The target surface covered by this binder was mostly helical, a patch of leucines bordered by polar and charged side chains, with a loop and a strand alongside. It belonged to an ABM domain-containing protein from Paenibacillus, and the binder was a 94-residue minibinder.

Target sequence: MVIIHAYFHVRTDALEAFMEQTKPLIESSTAEPGNISYALYRDVDQPNVLIMVEEWKDEQAVAIHNETPHLLQFLHQTKPLLAKPIQLKKYTVQS

Starting binder sequence: SEDYRFFREMFEEILKDPKKAALLREVLRNFYPEYADRINEAGVPEEVIRLAFRSLMKNPGFRSALRAIRNSREPREKKVQRMYNVILFYLMTQ

Structure prediction before any mutation:
């Protein structure tokens, strides 16, 4: 199992637009055969900081996801809404 | 290198598609602002292609994806599409 944490720092006044773009991303990503879960969480103390928590069956599932049109469209459309580059952390569950 | 030769070949094929080329140039201008005036419809400077390759190859995920695509038995147009998606993914998530 592979866990992905993607951190988003959204610009002031861009949060609503960003949240709208996450809806089709989540819908399409949860429909991928290799996806276990795909959910967005908001920092309660930093309302413009969000994390996508993703669980994938294996590395191949992650590699397929990274090539999908729905992810590429999300990245392109949200790029101007972000204050910082997306921070990705990957964790492989071995046991 | 075999990795660079494949990357450059795919990069040139991407630039032949007007829609893919437009987005790739936009992303490269944002990532390499000091080259922005030289990244246009006339092309992408060789220095930028080399810089992008060196940066992307630092990521193990990109290295693995590049080699998997290169070694696959998929048609060339599929390899070009996959390399386009992978290049953009790793550039936009740096």
């Amino acid at each position: 199992m592979v866990i992905i944490h993607a951190y988003f720092h959204v610009r002031t006044d861009a949060l609503e637009a960003f949240m709208e773009q996450t809806k089709p991303l989540i819908e399409s990503s949860t429909a991928e055969p290799g996806n276990i879960s795909y959910a967005l969480y908001r920092d309660v103390d930093q309302p413009n900081v969000l994390i996508m928590v993703e669980e994938w069956k294996d590395e191949q599932a992650v590699a397929i996801h990274n090539e999908t049109p729905h992810l590429l469209q999300f990245l392109h459309q949200t790029k101007p809404l972000l204050a910082k580059p997306i921070q990705l952390k990957k964790y492989t569950v071995q046991s | 290198s075999e990795d660079y030769r494949f990357f450059r070949e795919m990069f040139e094929e991407i630039l032949k598609d007007p829609k893919k080329a437009a987005l790739l140039r936009e992303v490269l201008r944002n990532f390499y602002p000091e080259y922005a005036d030289r990244i246009n419809e006339a092309g992408v400077p060789e220095e930028v292609i080399r810089l992008a390759f060196r940066s992307l190859m630092k990521n193990p995920g990109f290295r693995s994806a590049l080699r998997a695509i290169r070694n696959s038995r998929e048609p060339r147009e599929k390899k070009v599409q996959r390399m386009y998606n992978v290049i953009l993914f790793y550039l936009m998530t740096q």

Every structure and outcome here was a computational prediction, and none was measured in a laboratory. At the start, the binder's sixth helix lay across target Asn66, Glu67, Leu71, Leu72, Leu75 and Leu88, while its second helix touched target His76. Each variant was made from, and compared with, the best design so far, called the template. All edits were to the binder.

Where arginine 82 was changed to methionine, predicted affinity fell sharply. Arg82, on the sixth helix, had rested against target Glu67 and formed a salt bridge with it. Methionine is long but uncharged, and the variant could not be placed on the target with confidence, suggesting that the charge pair helped anchor the binder.

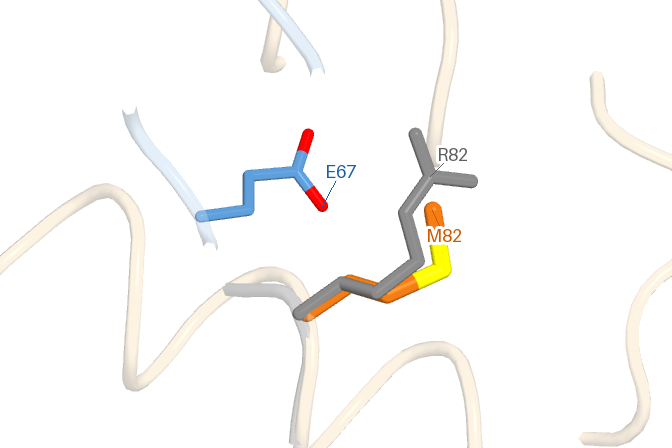
Arginine 82 to methionine near target Glu67, with the variant laid onto the template's pose; the old side chain is gray, the new one orange and the target's residues blue. In every panel, a dashed line is a polar contact in that particular model; some don't hold up in repeat predictions, and the text doesn't count them.

The asparagine 85 to serine variant showed much better predicted binding. Asn85, on the sixth helix, had hydrogen-bonded to the backbone of target Glu67 and touched both that residue and target Leu72. Serine kept the Glu67 interactions but no longer reached Leu72, so the smaller side chain may have let the helix settle more comfortably. This variant became the template.

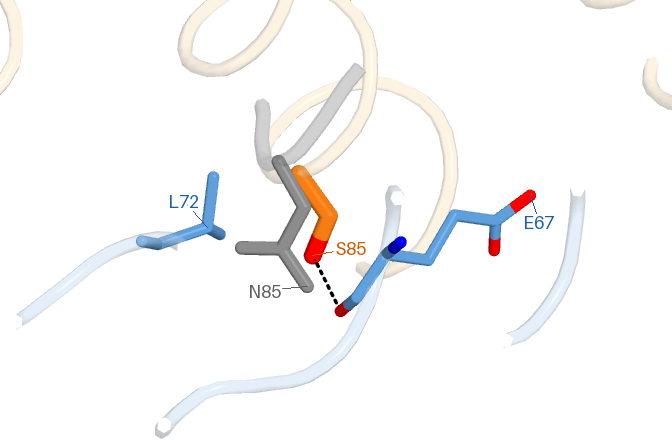
Asparagine 85 to serine, with target Glu67 and Leu72.

In predicted binding, the arginine 82 to asparagine variant was severely impaired. Asparagine is polar, but short and neutral, and cannot replace the salt bridge to target Glu67. No reliable bound arrangement emerged, so polarity alone seemed insufficient here.

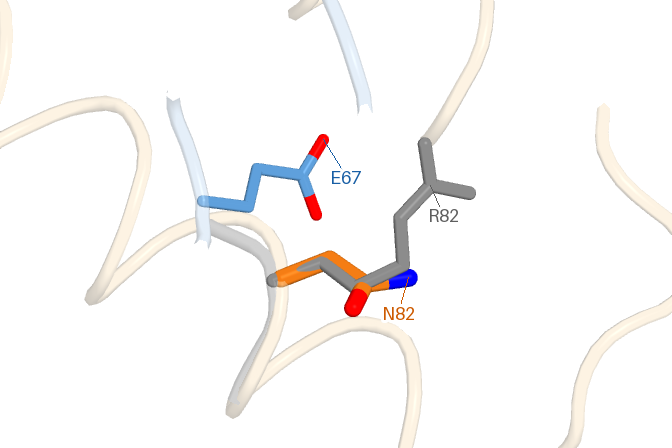
Arginine 82 to asparagine near target Glu67, laid onto the template's pose.

The variant combining glutamate 26 to methionine with arginine 82 to glutamine showed greatly reduced binding in the prediction. In the template, Glu26 on the second helix touched target His76 and hydrogen-bonded to it. The edits removed the groups responsible for that bond and for the salt bridge to target Glu67. The binder's placement became uncertain, and the two effects could not be separated.

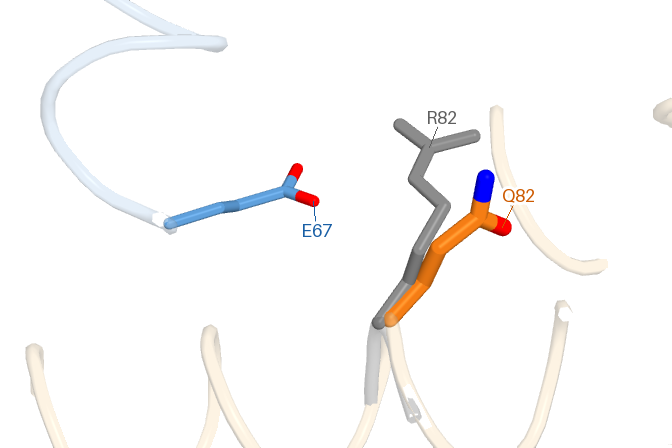
Arginine 82 to glutamine near target Glu67, laid onto the template's pose.

According to the model, glutamate 26 to glycine together with threonine 93 to valine probably lowered affinity a great deal. Val93, on the sixth helix, kept threonine's contacts with target Leu75 and Leu88. Gly26, however, made no lasting contact, and binder Met92 also lost touch with target His76. Glycine has no side chain to offer and tends to destabilize helices, which could explain the loss, although neither edit was tested alone.

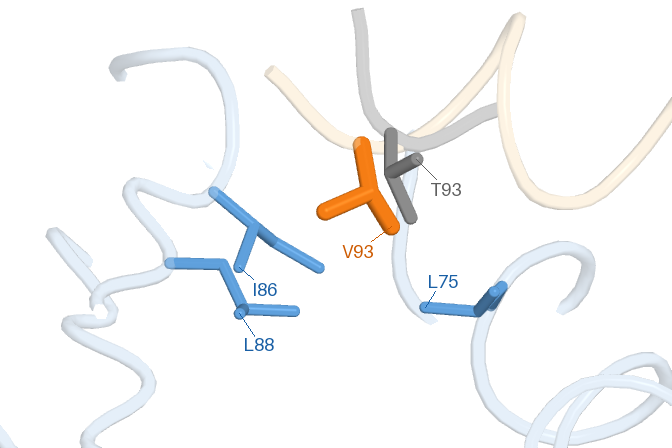
Threonine 93 to valine, with target Leu75, Ile86 and Leu88.

When arginine 82 to glutamate and leucine 88 to lysine were applied together, computed binding went down steeply. The first put a negative charge where it would be expected to repel target Glu67. The second put a charge on the sixth helix where binder Leu88 had only grazed the nonpolar target Leu72. Either could have contributed, and the complex was too uncertain for new contacts to be read.

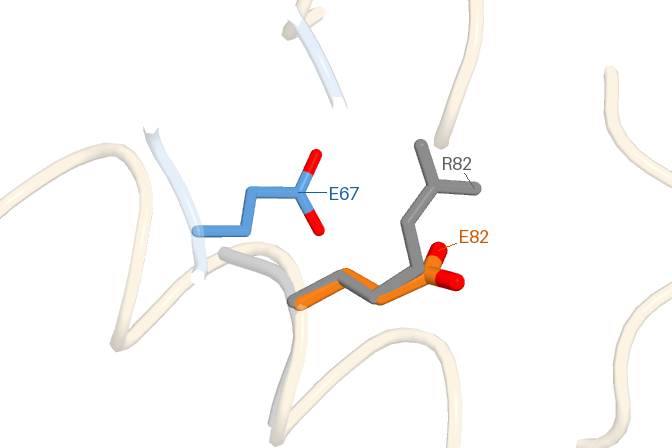
Arginine 82 to glutamate near target Glu67, laid onto the template's pose.

Where threonine 93 was changed to isoleucine, predicted affinity climbed. Both side chains lay against target Leu75 and Leu88, spanning the helix and the strand. Isoleucine is branched like threonine but larger and wholly nonpolar, which probably suited these leucines better than a hydroxyl did. Ile93 joined Ser85 in the template.

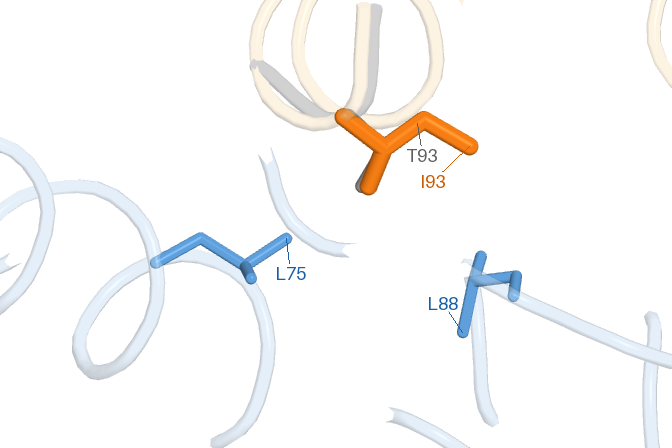
Threonine 93 to isoleucine, with target Leu75 and Leu88.

The leucine 23 to phenylalanine variant showed poorer predicted binding. This second-helix position touched target His76 before and after, so the contacts did not explain the decline. The rigid ring may simply have fitted less well.

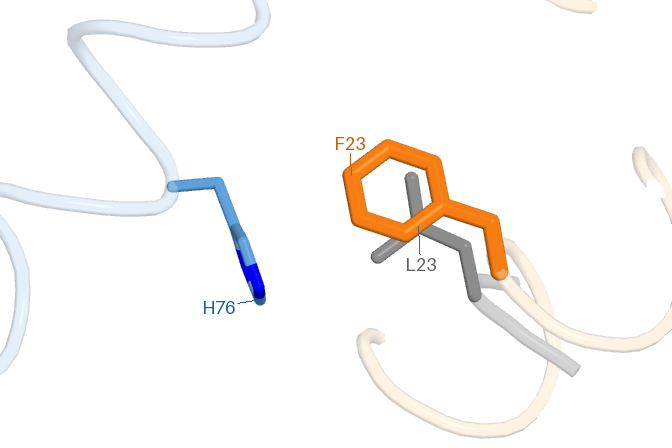
Leucine 23 to phenylalanine, with target His76.

In modelled binding, the glutamate 26 to methionine variant was heavily impaired. Methionine still reached target His76, but offered only nonpolar contact in place of glutamate's hydrogen bond. The histidine apparently needed a polar partner here.

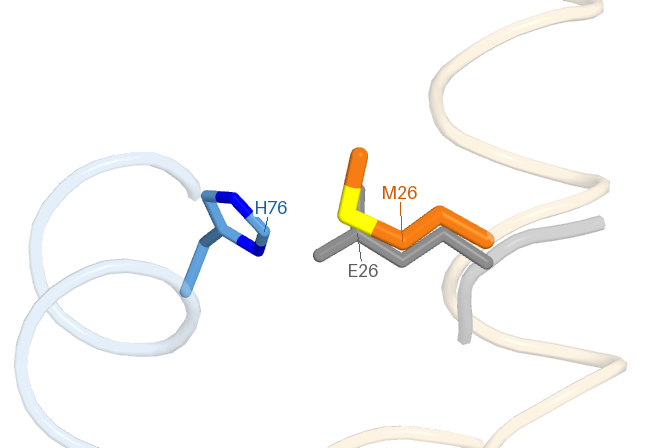
Glutamate 26 to methionine, with target His76.

The variant pairing phenylalanine 89 to methionine with isoleucine 93 to threonine showed much weaker predicted binding to the target. Phe89, on the sixth helix, had nestled against target Asn66, Leu71 and Leu75, and methionine failed to reach Leu71. Binder Glu26 also lost its bond to target His76, and binder Met92 its contact with target Leu72. Thr93 kept the same neighbours as isoleucine but undid an earlier gain, so both edits may have contributed.

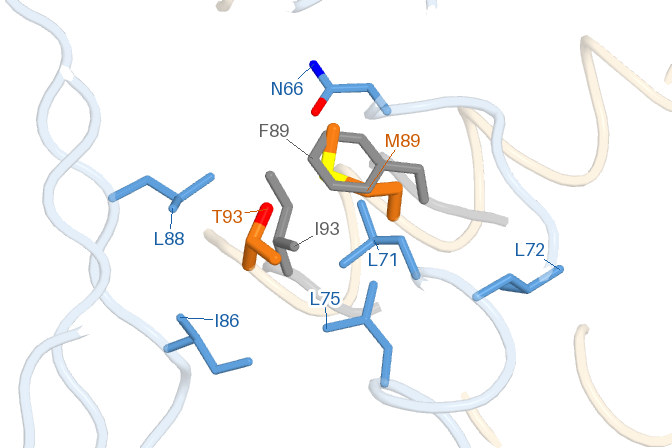
Phenylalanine 89 to methionine and isoleucine 93 to threonine, with target Asn66, Leu71, Leu75 and Leu88 among the residues drawn.

By the model's estimate, glutamate 26 to leucine probably cut affinity sharply. Like methionine, leucine leaned on target His76 without hydrogen-bonding to it. The same result from two different nonpolar side chains strengthened the inference that the bond mattered.

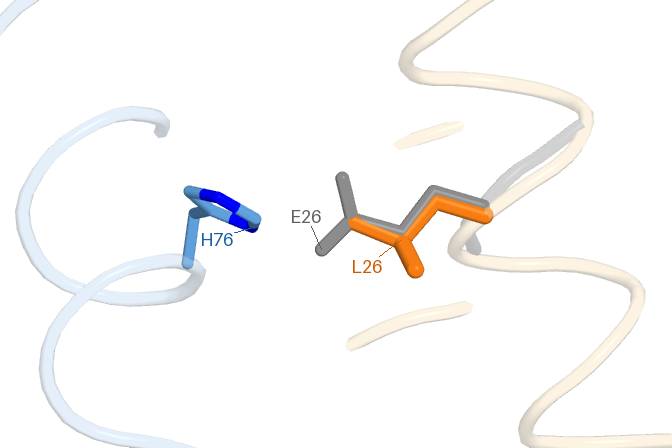
Glutamate 26 to leucine, with target His76.

When phenylalanine 89 to leucine was applied, predicted binding dropped far below the template's. Leucine kept target Asn66 but lost Leu71 and Leu75. Binder Met92 also parted from target Leu72 and His76, and the hydrogen bond from binder Glu26 disappeared. The aromatic ring thus seemed to help seat the surrounding interface.

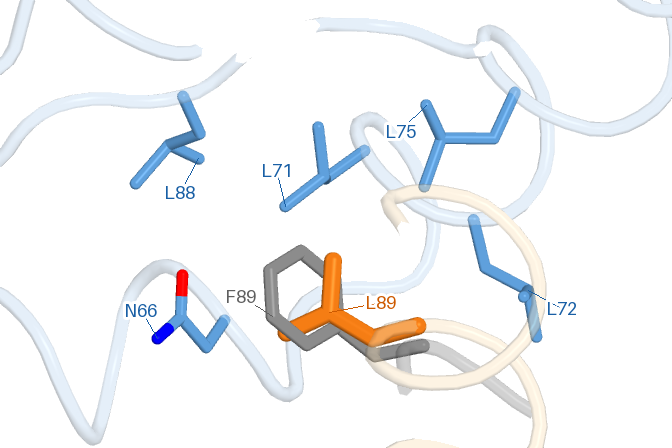
Phenylalanine 89 to leucine, with target Asn66, Leu71, Leu72, Leu75 and Leu88.

Where methionine 92 was changed to leucine, predicted affinity was roughly preserved. At this sixth-helix position, leucine kept the contacts with target Leu75 and His76, gave up Leu72 and gained a backbone hydrogen bond to target Lys79. Loss and gain may have cancelled, and the template kept Met92.

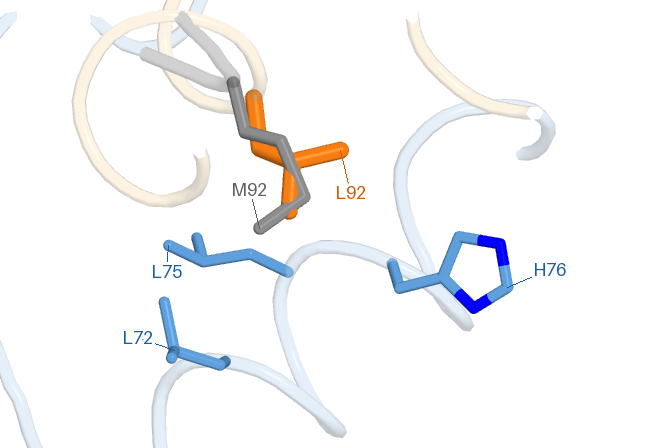
Methionine 92 to leucine, with target Leu72, Leu75 and His76.

The variant with leucine 88 to alanine and phenylalanine 89 to leucine showed far poorer computed binding. Binder Ala88 only brushed target Leu72, as its predecessor had, while Leu89 again held only target Asn66. Binder Glu26, Met92 and Ile93 lost their links to target His76, Leu72 and Leu75, respectively. The edit at 89 had been very costly alone, so little could be concluded about the alanine.

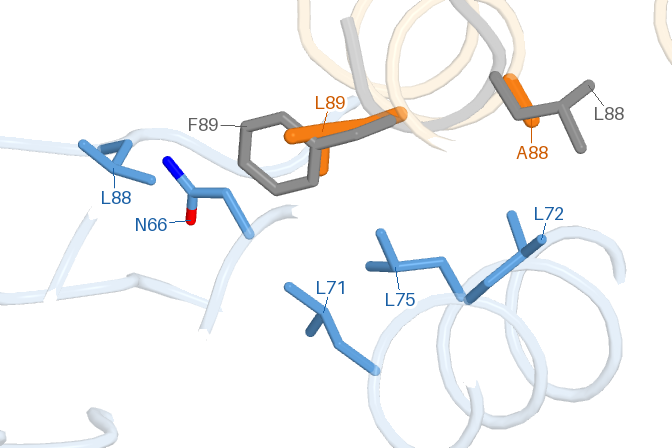
Leucine 88 to alanine and phenylalanine 89 to leucine, with target Asn66, Leu71, Leu72, Leu75 and Leu88.

In predicted binding, the variant with phenylalanine 31 to asparagine and methionine 92 to leucine was improved. Phe31, on the second helix, had made no consistent contact, whereas Asn31 hydrogen-bonded to target Lys79; an amide oxygen is a natural acceptor for lysine. Leu92 again traded target Leu72 for a backbone bond to Lys79, and binder Leu91 gained such a bond too. Because Leu92 alone had been neutral, the gain probably came from Asn31, by itself or in concert with it. Both edits entered the template.

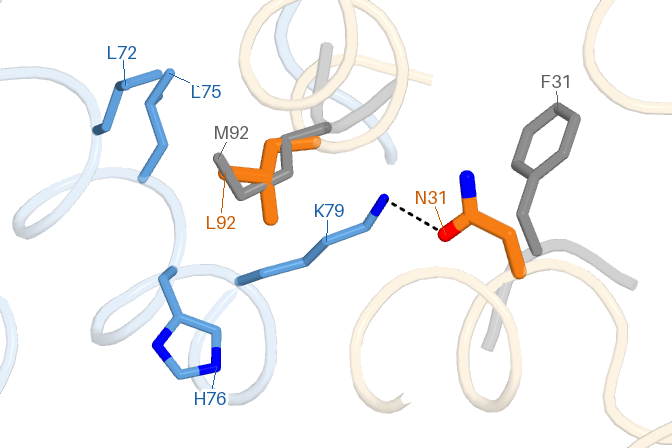
Phenylalanine 31 to asparagine and methionine 92 to leucine, with target Leu72, Leu75, His76 and Lys79.

The serine 85 to threonine variant showed greatly reduced predicted binding to the target. Serine lay against target Glu67, and threonine, with its extra methyl group, touched target Leu72 as well. Asparagine had also touched Leu72 and had also fared much worse than serine, suggesting that bulk here crowded the interface.

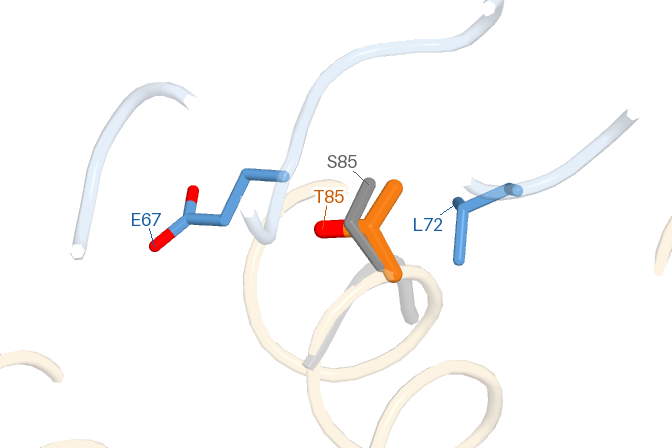
Serine 85 to threonine, with target Glu67 and Leu72.

According to the model, phenylalanine 89 to tryptophan probably lowered affinity by a wide margin. Tryptophan kept phenylalanine's partners and added target Leu72 and Leu88, but binder Asn31 lost its bond to target Lys79 and binder Ile93 came away from target Leu75. The larger ring may have gained its contacts by displacing other parts of the binder.

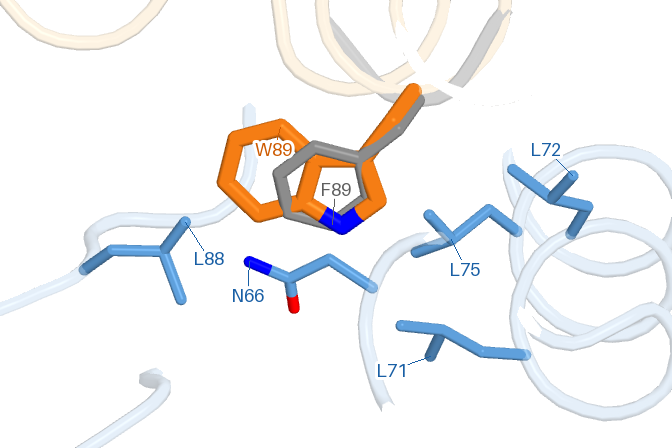
Phenylalanine 89 to tryptophan, with target Asn66, Leu71, Leu72, Leu75 and Leu88.

The best design overall carried phenylalanine 31 to asparagine, asparagine 85 to serine, methionine 92 to leucine and threonine 93 to isoleucine. Its interface was modelled with confidence, and its predicted binding was far better than the starting design's.

Final binder sequence: SEDYRFFREMFEEILKDPKKAALLREVLRNNYPEYADRINEAGVPEEVIRLAFRSLMKNPGFRSALRAIRNSREPREKKVQRMYSVILFYLLIQ

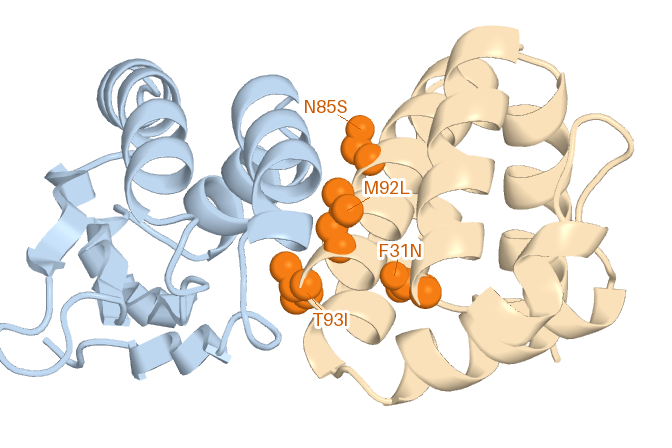
The whole final complex, with the target pale blue, the binder pale orange and the side chains that differ from the start as orange spheres.

Taken together, the predictions favored a closely fitted nonpolar centre flanked by polar anchors. In the centre, they favored phenylalanine at binder position 89 against target Asn66, Leu71 and Leu75, isoleucine at 93 against target Leu75 and Leu88, and leucine or methionine at 92, with a small serine at 85. Around it, they favored arginine at 82 for target Glu67, glutamate at 26 for target His76 and, alongside Leu92, asparagine at 31 for target Lys79. They disfavored removing the positive charge at 82, making 26 nonpolar, enlarging serine 85, putting phenylalanine at 23, and replacing Phe89 with either a smaller or a larger side chain.